# Nanobody substitutions against NADH dehydrogenase 1 alpha subcomplex subunit 5

The surface that this nanobody covers on mammalian NADH dehydrogenase [ubiquinone] 1 alpha subcomplex subunit 5 consists of two helical stretches and adjoining loop residues, and mixes aromatic, aliphatic and polar side chains. All structures and outcomes described here are computed predictions that have not been verified by measurement.

Target sequence: MAGLLKKTTGLVGLAVCESPHKRLRILYTKILHVVQQMPKSAAYRKYTEQITNEKLSMVKVESDVKKLEDQLQGGQIEEVILQAENELSWQEK

Starting nanobody: QVKLQESGGGLVQPGGSLRLSCASSVPISSLALMGWYRQAPGKQRELVAGILIGGLIIYADSVKGRFTISRDDAKNTVFLQMNSLTTEDTAVYYCNALEDRGGRFVHYWGQGTQVTVSS

The two are predicted to dock like this:
Amino acid sequence: MAGLLKKTTGLVGLAVCESPHKRLRILYTKILHVVQQMPKSAAYRKYTEQITNEKLSMVKVESDVKKLEDQLQGGQIEEVILQAENELSWQEK
Amino acid sequence: QVKLQESGGGLVQPGGSLRLSCASSVPISSLALMGWYRQAPGKQRELVAGILIGGLIIYADSVKGRFTISRDDAKNTVFLQMNSLTTEDTAVYYCNALEDRGGRFVHYWGQGTQVTVSS
Repeated sequence: MAGLLKKTTGLVGLAVCESPHKRLRILYTKILHVVQQMPKSAAYRKYTEQITNEKLSMVKVESDVKKLEDQLQGGQIEEVILQAENELSWQEK
Repeated sequence: QVKLQESGGGLVQPGGSLRLSCASSVPISSLALMGWYRQAPGKQRELVAGILIGGLIIYADSVKGRFTISRDDAKNTVFLQMNSLTTEDTAVYYCNALEDRGGRFVHYWGQGTQVTVSS
């Protein structure tokens, strides 16, 4: 991992993310684009849009990673990123 | 056909805790969304907490900080840990799941479990 800080998250197999705000903005934006192809009445679309818009708003406003982690309530920021990656991966099947 | 069975409801004093469980007849790792709703007498059913297949979680504002939703894929079970309960949390709590059947989402509901918070 040339050019990245070599700190552990303390979690098995979960590497530190150097640019978490940028990564999350990309992931949440992609998630929104995918669910917008679903019927507006679908519960999955409704809740996914609500959750994703709320979290994207936090990412845009809160510059401190530790405070962002507290607001997102998904664990370390790398765990939050994994959750978003898993959601997008499921959607793109 | 997805079958959902809630358990863990009961009578508890204000400030107490309860843990609700929702067992699924199918792997919960295949369900797009699982969540908890509640309905108090004379009120509409409202979302309490939900967890998406990828792990994204939502809470109603009234329960943030007090309730925690979680899942155990090995047990096909979703949990709702409810702490610091007040009389306003009294309701029938329903488990909900959303199944993706070839691009069509199908809703399933449990029968509900009563939570009563009173002195």

Numbering is sequential along each chain, and substitutions always refer to the binder. Each variant is compared with its parent, the best design up to that point. The starting nanobody has no reliably predicted position on the target.

## G55Y, L98V and F105V

G55Y in CDR2, with L98V and F105V in CDR3, is expected to hurt. A ring replaces a flexible glycine while two hydrophobic side chains shrink, but neither design docks convincingly, so contacts cannot explain the loss.

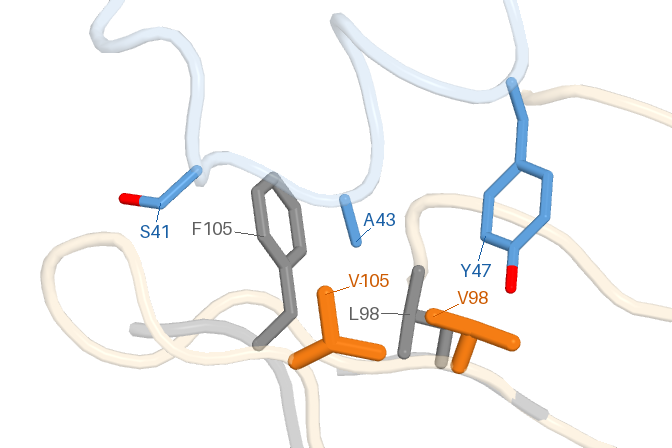
F105V and L98V near target S41, A43 and Y47, with the parent overlaid on the variant's pose; in close-ups, old side chains are gray, new ones orange and target residues blue. Here and below, any dashes link polar atoms that lie close in one sampled model; some don't hold up in repeat predictions, and the text doesn't count them.

## L33M, L56N and I57A

Combining L33M in CDR1 with L56N and I57A in CDR2 gives a predicted loss. CDR2 gives up hydrophobic surface, and the binder's placement remains uncertain.

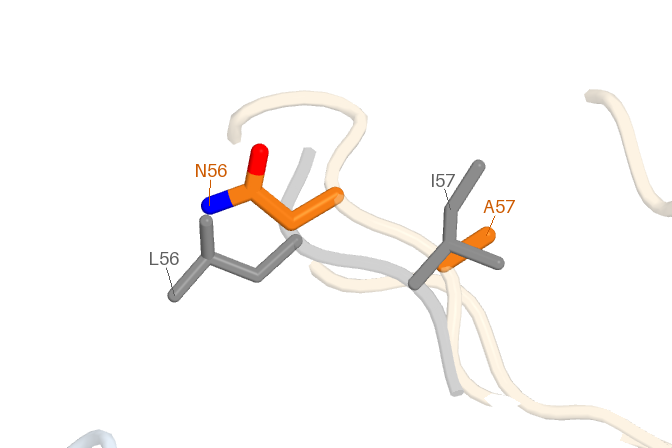
L56N and I57A, with the parent overlaid and no target residue close enough to draw.

## L33N, I58F and F105L

L33N, I58F and F105L, one in each CDR, are computed to be unfavorable. Making CDR1 more polar and moving an aromatic ring from CDR3 to CDR2 yields no dependable interface.

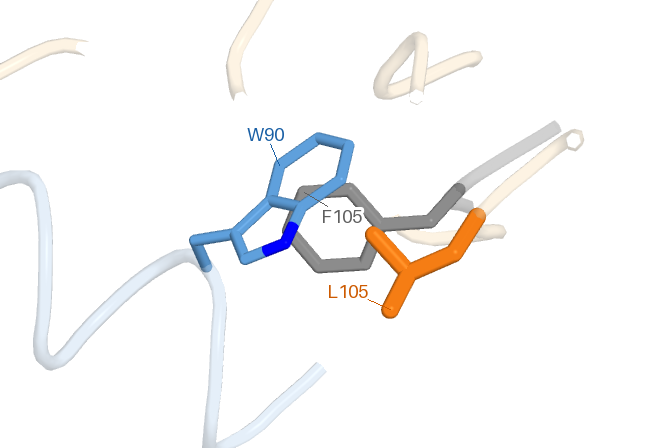
F105L near target W90, with the parent overlaid.

## L33W, G54T and I58N

A predicted loss also follows L33W in CDR1 with G54T and I58N in CDR2. Size, backbone freedom and polarity change together, and without a credible complex the cause is unclear.

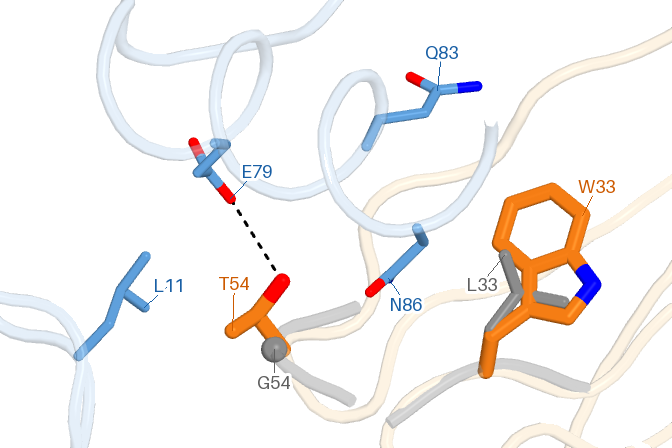
G54T and L33W with target L11, E79, Q83 and N86, the parent overlaid.

## L56N

Alone, the CDR2 substitution L56N is expected to hurt. Asparagine is close to leucine in size but polar, which suggests a preference for a hydrophobic residue here, although no trustworthy contacts support the inference.

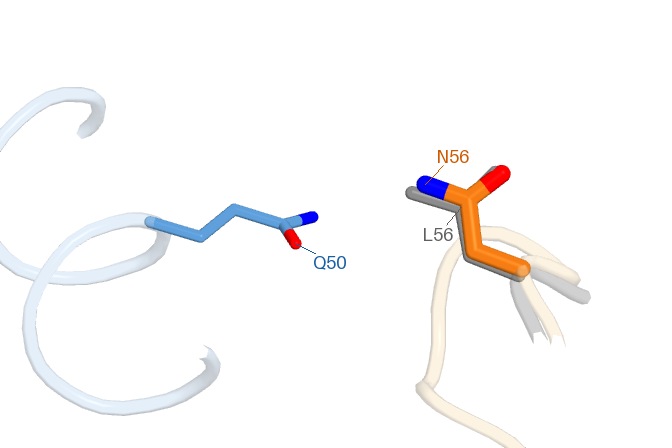
L56N near target Q50, with the parent overlaid.

## I53V, L98Q and D100R

I53V in CDR2, with L98Q and D100R in CDR3, brings a predicted gain, and this variant becomes the parent. The binder now takes a defined position. V53 rests against target W90, and Q98 forms a hydrogen bond to the backbone of target Y44. R100 lies against the same tryptophan and hydrogen-bonds to the backbone of target Q91.

Glutamine offers polar groups that leucine lacks, while arginine, unlike aspartate, can reach along a ring and donate hydrogen bonds at its tip. These features plausibly help, but the credit cannot be divided among the three substitutions.

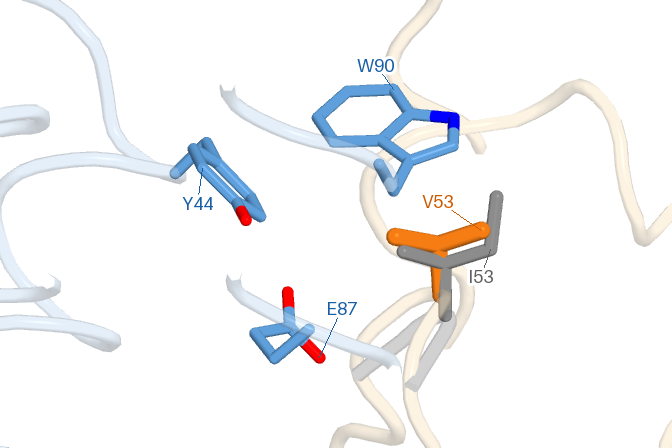
I53V with target Y44, E87 and W90.

## G103D

G103D in CDR3 is computed to be about neutral, and the parent is kept. Glycine and aspartate both only graze target P39, so the added charge probably has little to interact with.

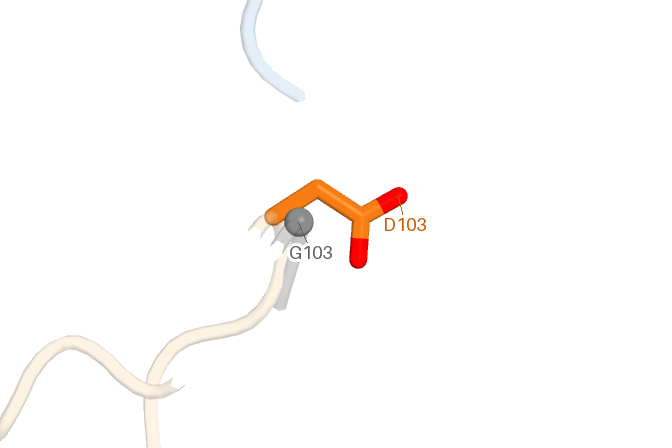
G103D, with no target residue close enough to draw.

## S30D, R100Y and G103I

S30D in CDR1, with R100Y and G103I in CDR3, is expected to hurt. The docking becomes uncertain. S30 and G103 have little or no target contact in the parent, making R100 the likeliest source of the loss: tyrosine could lie against target W90 but may not reproduce the hydrogen bond to target Q91.

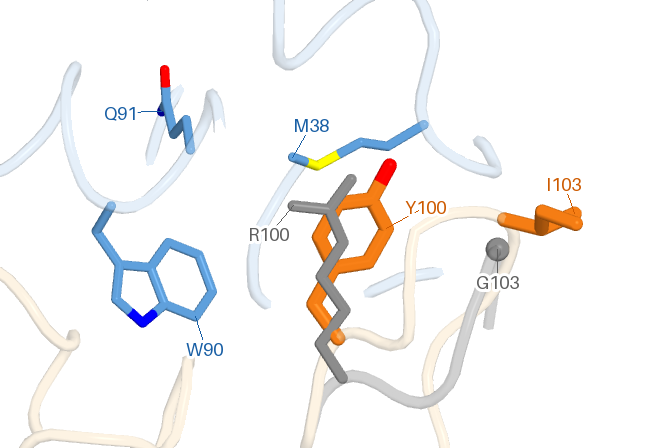
R100Y and G103I with target M38, W90 and Q91.

## L31R, G55K and R100L

Together, L31R, G55K and R100L give a large predicted loss. No reliable arrangement survives. In the parent, L31 of CDR1 has no persistent contact and G55 of CDR2 just brushes target Q83 and E87. Leucine at 100 cannot supply arginine's side-chain hydrogen bond, though the new positive charges at 31 and 55 may also contribute.

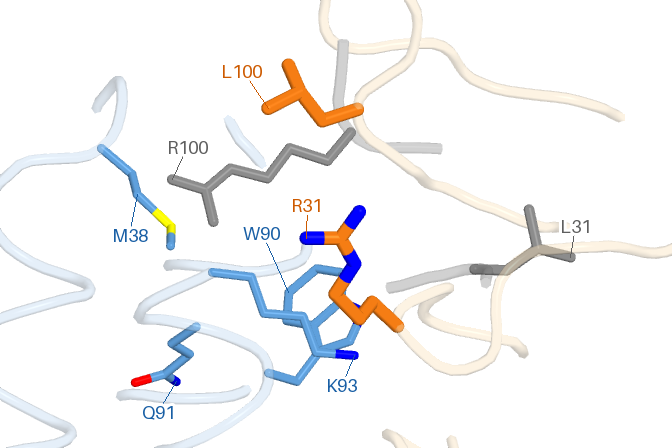
R100L and L31R, laid onto the parent's pose, with target M38, W90, Q91 and K93.

## G54N

G54N in CDR2 is computed to be favorable and is carried forward. Glycine hydrogen-bonds to target E87 through its backbone, whereas asparagine sits against E87 and hydrogen-bonds to both it and target T48. A small amide seems to suit this polar spot.

The binder also shifts. Its V53 gains contact with target Y44, its L56 with target Y47 and its F105 with target P39. Meanwhile, binder L33 leaves target Y47, and binder L52 leaves target T48 and E87. The gain may therefore reflect the whole rearrangement.

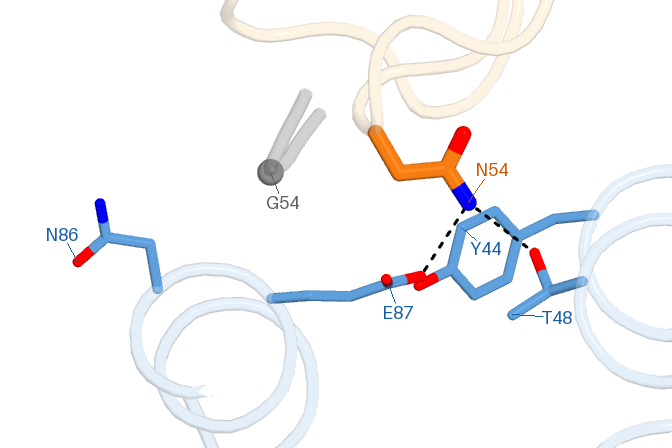
G54N with target Y44, T48, N86 and E87.

## L56I, Q98L and G102R

L56I in CDR2, with Q98L and G102R in CDR3, is expected to hurt considerably. The model no longer places the binder with confidence. In the parent, L56 lies against target Y47 and I51, Q98 only skims target A43, and G102 has no lasting contact. These contacts do not single out a cause.

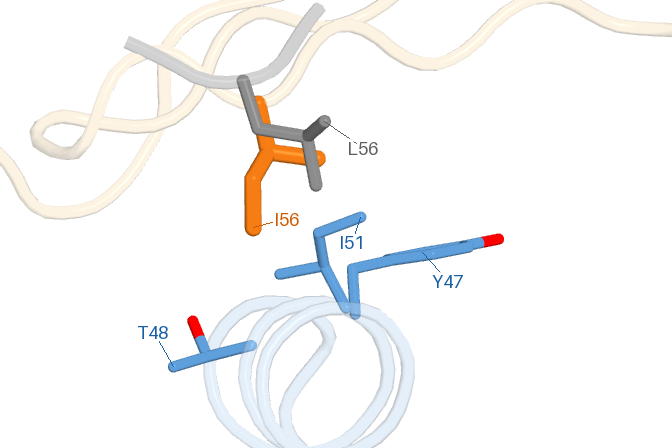
L56I with target Y47, T48 and I51.

## N54Y, Q98V and R100F

N54Y, Q98V and R100F are computed to be strongly unfavorable. The complex becomes ill-defined. Tyrosine may be too large for the place N54 occupies by target T48 and E87, and valine removes the amide at 98. Phenylalanine cannot match R100, which combines contact with target M38, W90 and Q91 with a hydrogen bond to the Q91 backbone.

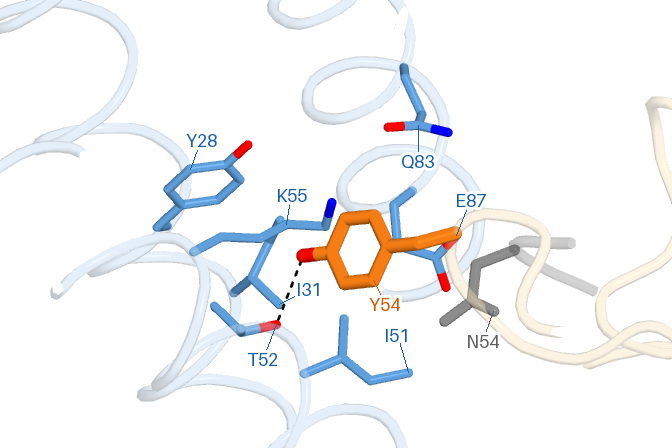
N54Y with target Y28, I31, I51, T52, K55, Q83 and E87.

## Q98L

By itself, Q98L produces a large predicted loss. The binder's position becomes doubtful, which the parent's faint contact between Q98 and target A43 does not explain. The hydrogen bond to target Y44 seen before G54N hints that the amide matters near this backbone. Q98L could thus suffice to explain the loss seen when it accompanies L56I and G102R.

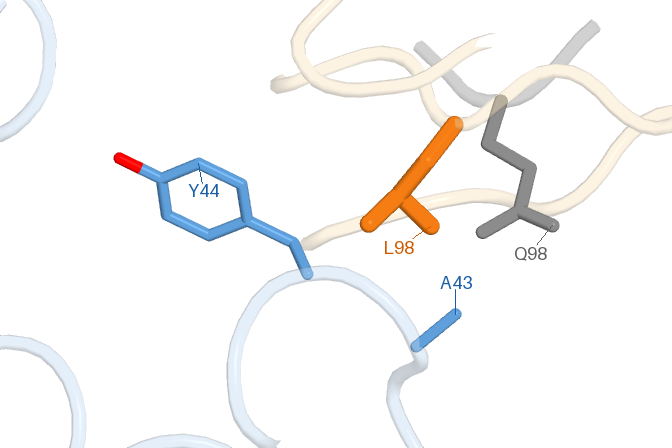
Q98L with target A43 and Y44.

## N54R, I58L and F105M

The combination of N54R, I58L and F105M is expected to hurt badly. Docking is again unresolved. Arginine could in principle pair with target E87 but needs much more room than asparagine. The other substitutions reshape I58, which meets target Y47, and remove the F105 ring from among target M38, P39, A42 and Y44. Any of these could be responsible.

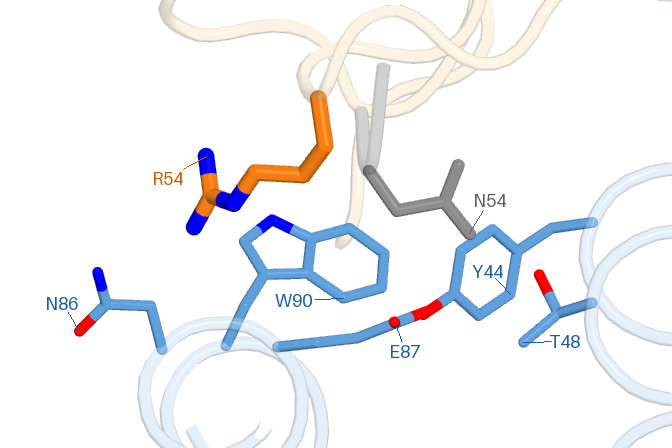
N54R, laid onto the parent's pose, with target Y44, T48, N86, E87 and W90.

## N54G, I58F and F105L

A large predicted loss accompanies N54G, I58F and F105L. The binder loses its defined placement. Glycine at 54 is compatible with docking in an earlier parent, so suspicion falls more on the added bulk beside target Y47 at position 58 and the missing ring at 105, although neither is tested alone.

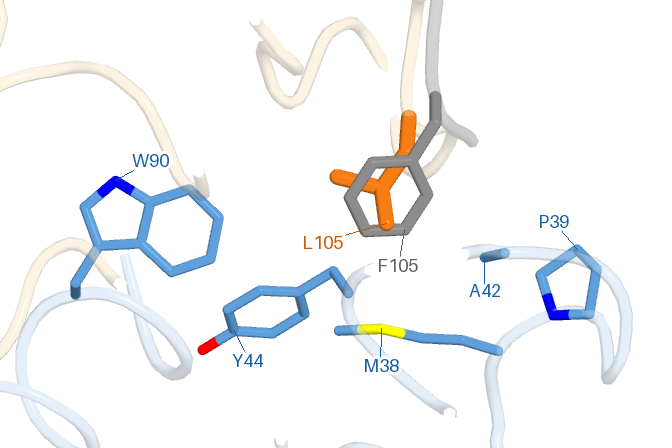
F105L with target M38, P39, A42, Y44 and W90.

## A32F, Q98Y and R100G

A32F in CDR1, with Q98Y and R100G in CDR3, is computed to be highly unfavorable. No convincing complex emerges. A32 already touches target W90, so phenylalanine may crowd it, while glycine removes the arginine side chain that also meets this ring. The replacement of Q98 is a further possible cause.

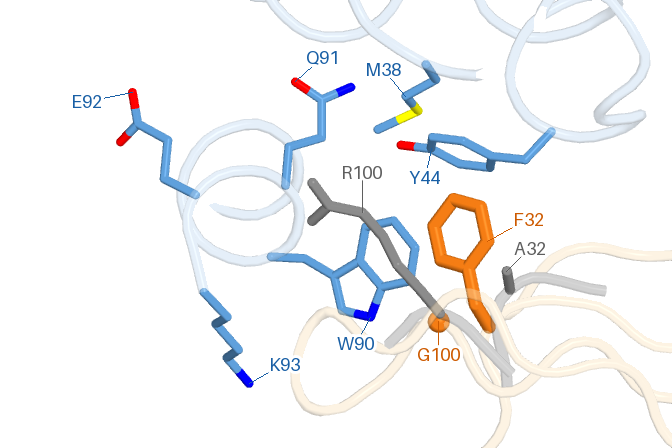
R100G and A32F, laid onto the parent's pose, with target M38, Y44, W90, Q91, E92 and K93.

## N54G, L56I and G102R

N54G, L56I and G102R give a large predicted gain, and the variant becomes the parent. G54 trades the asparagine's contacts for the earlier backbone hydrogen bond to target E87. Position 56 keeps its contact with target I51 but exchanges target Y47 for Q83. R102, like the glycine before it, has no stable contact, so the interface does not reveal its role.

As the binder shifts, its L52 regains target T48 and E87 and its L33 meets target Y44. Binder V53 loses target Y44, and binder F105 loses target P39. Since asparagine at 54 helps in the earlier background, the preferred residue there apparently depends on its neighbors. Each of these substitutions also occurs in a losing variant, and the gain belongs to the combination.

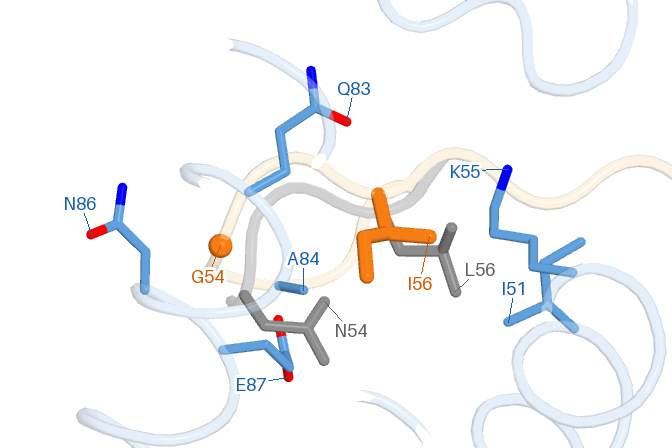
L56I and N54G with target I51, K55, Q83, A84, N86 and E87, the parent overlaid.

## L52K, V53N and G54N

L52K, V53N and G54N, all in CDR2, are expected to hurt severely. The placement becomes unreliable. In the parent, L52 nestles against target Y44, T48 and E87, V53 against target W90, and G54 hydrogen-bonds to target E87. Burying charged and polar groups beside those rings is probably costly, though the return of asparagine at 54 may also matter.

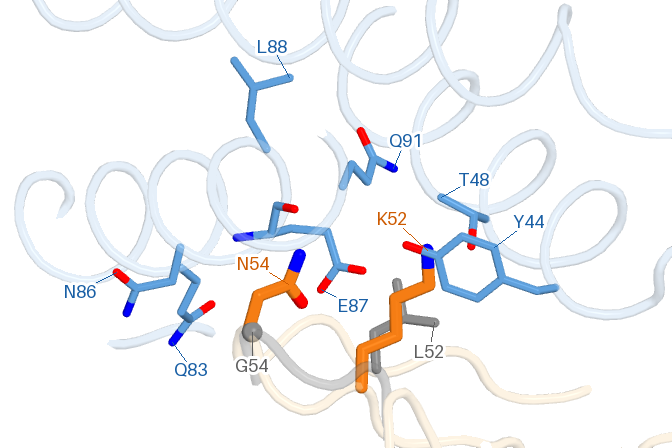
L52K and G54N, laid onto the parent's pose, with target Y44, T48, Q83, N86, E87, L88 and Q91.

## The resulting design and what the target favors

The best design differs from the start by I53V, L56I, L98Q, D100R and G102R. It represents a large predicted gain, and its interface is modelled with confidence.

Best design: QVKLQESGGGLVQPGGSLRLSCASSVPISSLALMGWYRQAPGKQRELVAGILVGGIIIYADSVKGRFTISRDDAKNTVFLQMNSLTTEDTAVYYCNAQERRRGRFVHYWGQGTQVTVSS

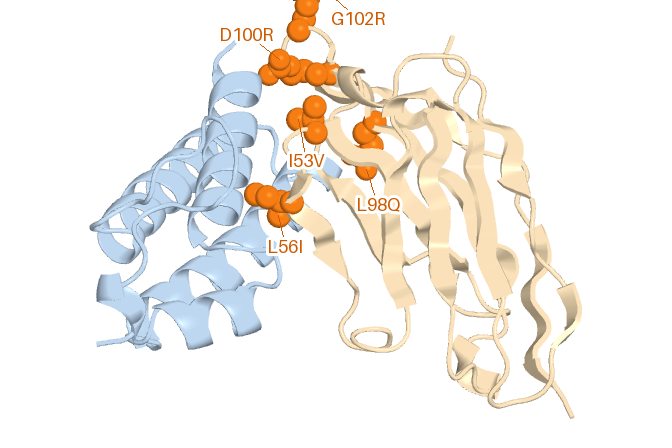
The whole complex, with the target pale blue, the binder pale orange and side chains that differ from the start as orange spheres.

The predictions favor hydrophobic cover for target Y44, Y47, I51 and W90. On the binder, small A32 meets target Y44 and W90, and V53 meets W90. Aliphatic L33, L52, I56 and I58, with framework L47, spread over target Y44, Y47 and I51. Aromatic F105 fits against target M38, A42 and Y44.

They also favor well-placed polar groups. Binder Q98 hydrogen-bonds to the backbone of target Y44, and binder R100 lies along target W90 while bonding to the backbones of W90 and Q91. Binder position 54 suits a small residue that can hydrogen-bond to target E87, either glycine or asparagine according to context. Framework K64 adds a salt bridge to target E54, although no variant tests it.

The clearest substitution to avoid is leucine for the binder's Q98. Evidence mostly from combined substitutions also argues against replacing R100 or F105, putting large side chains at 32 or 54, and making 52, 53 or 56 polar.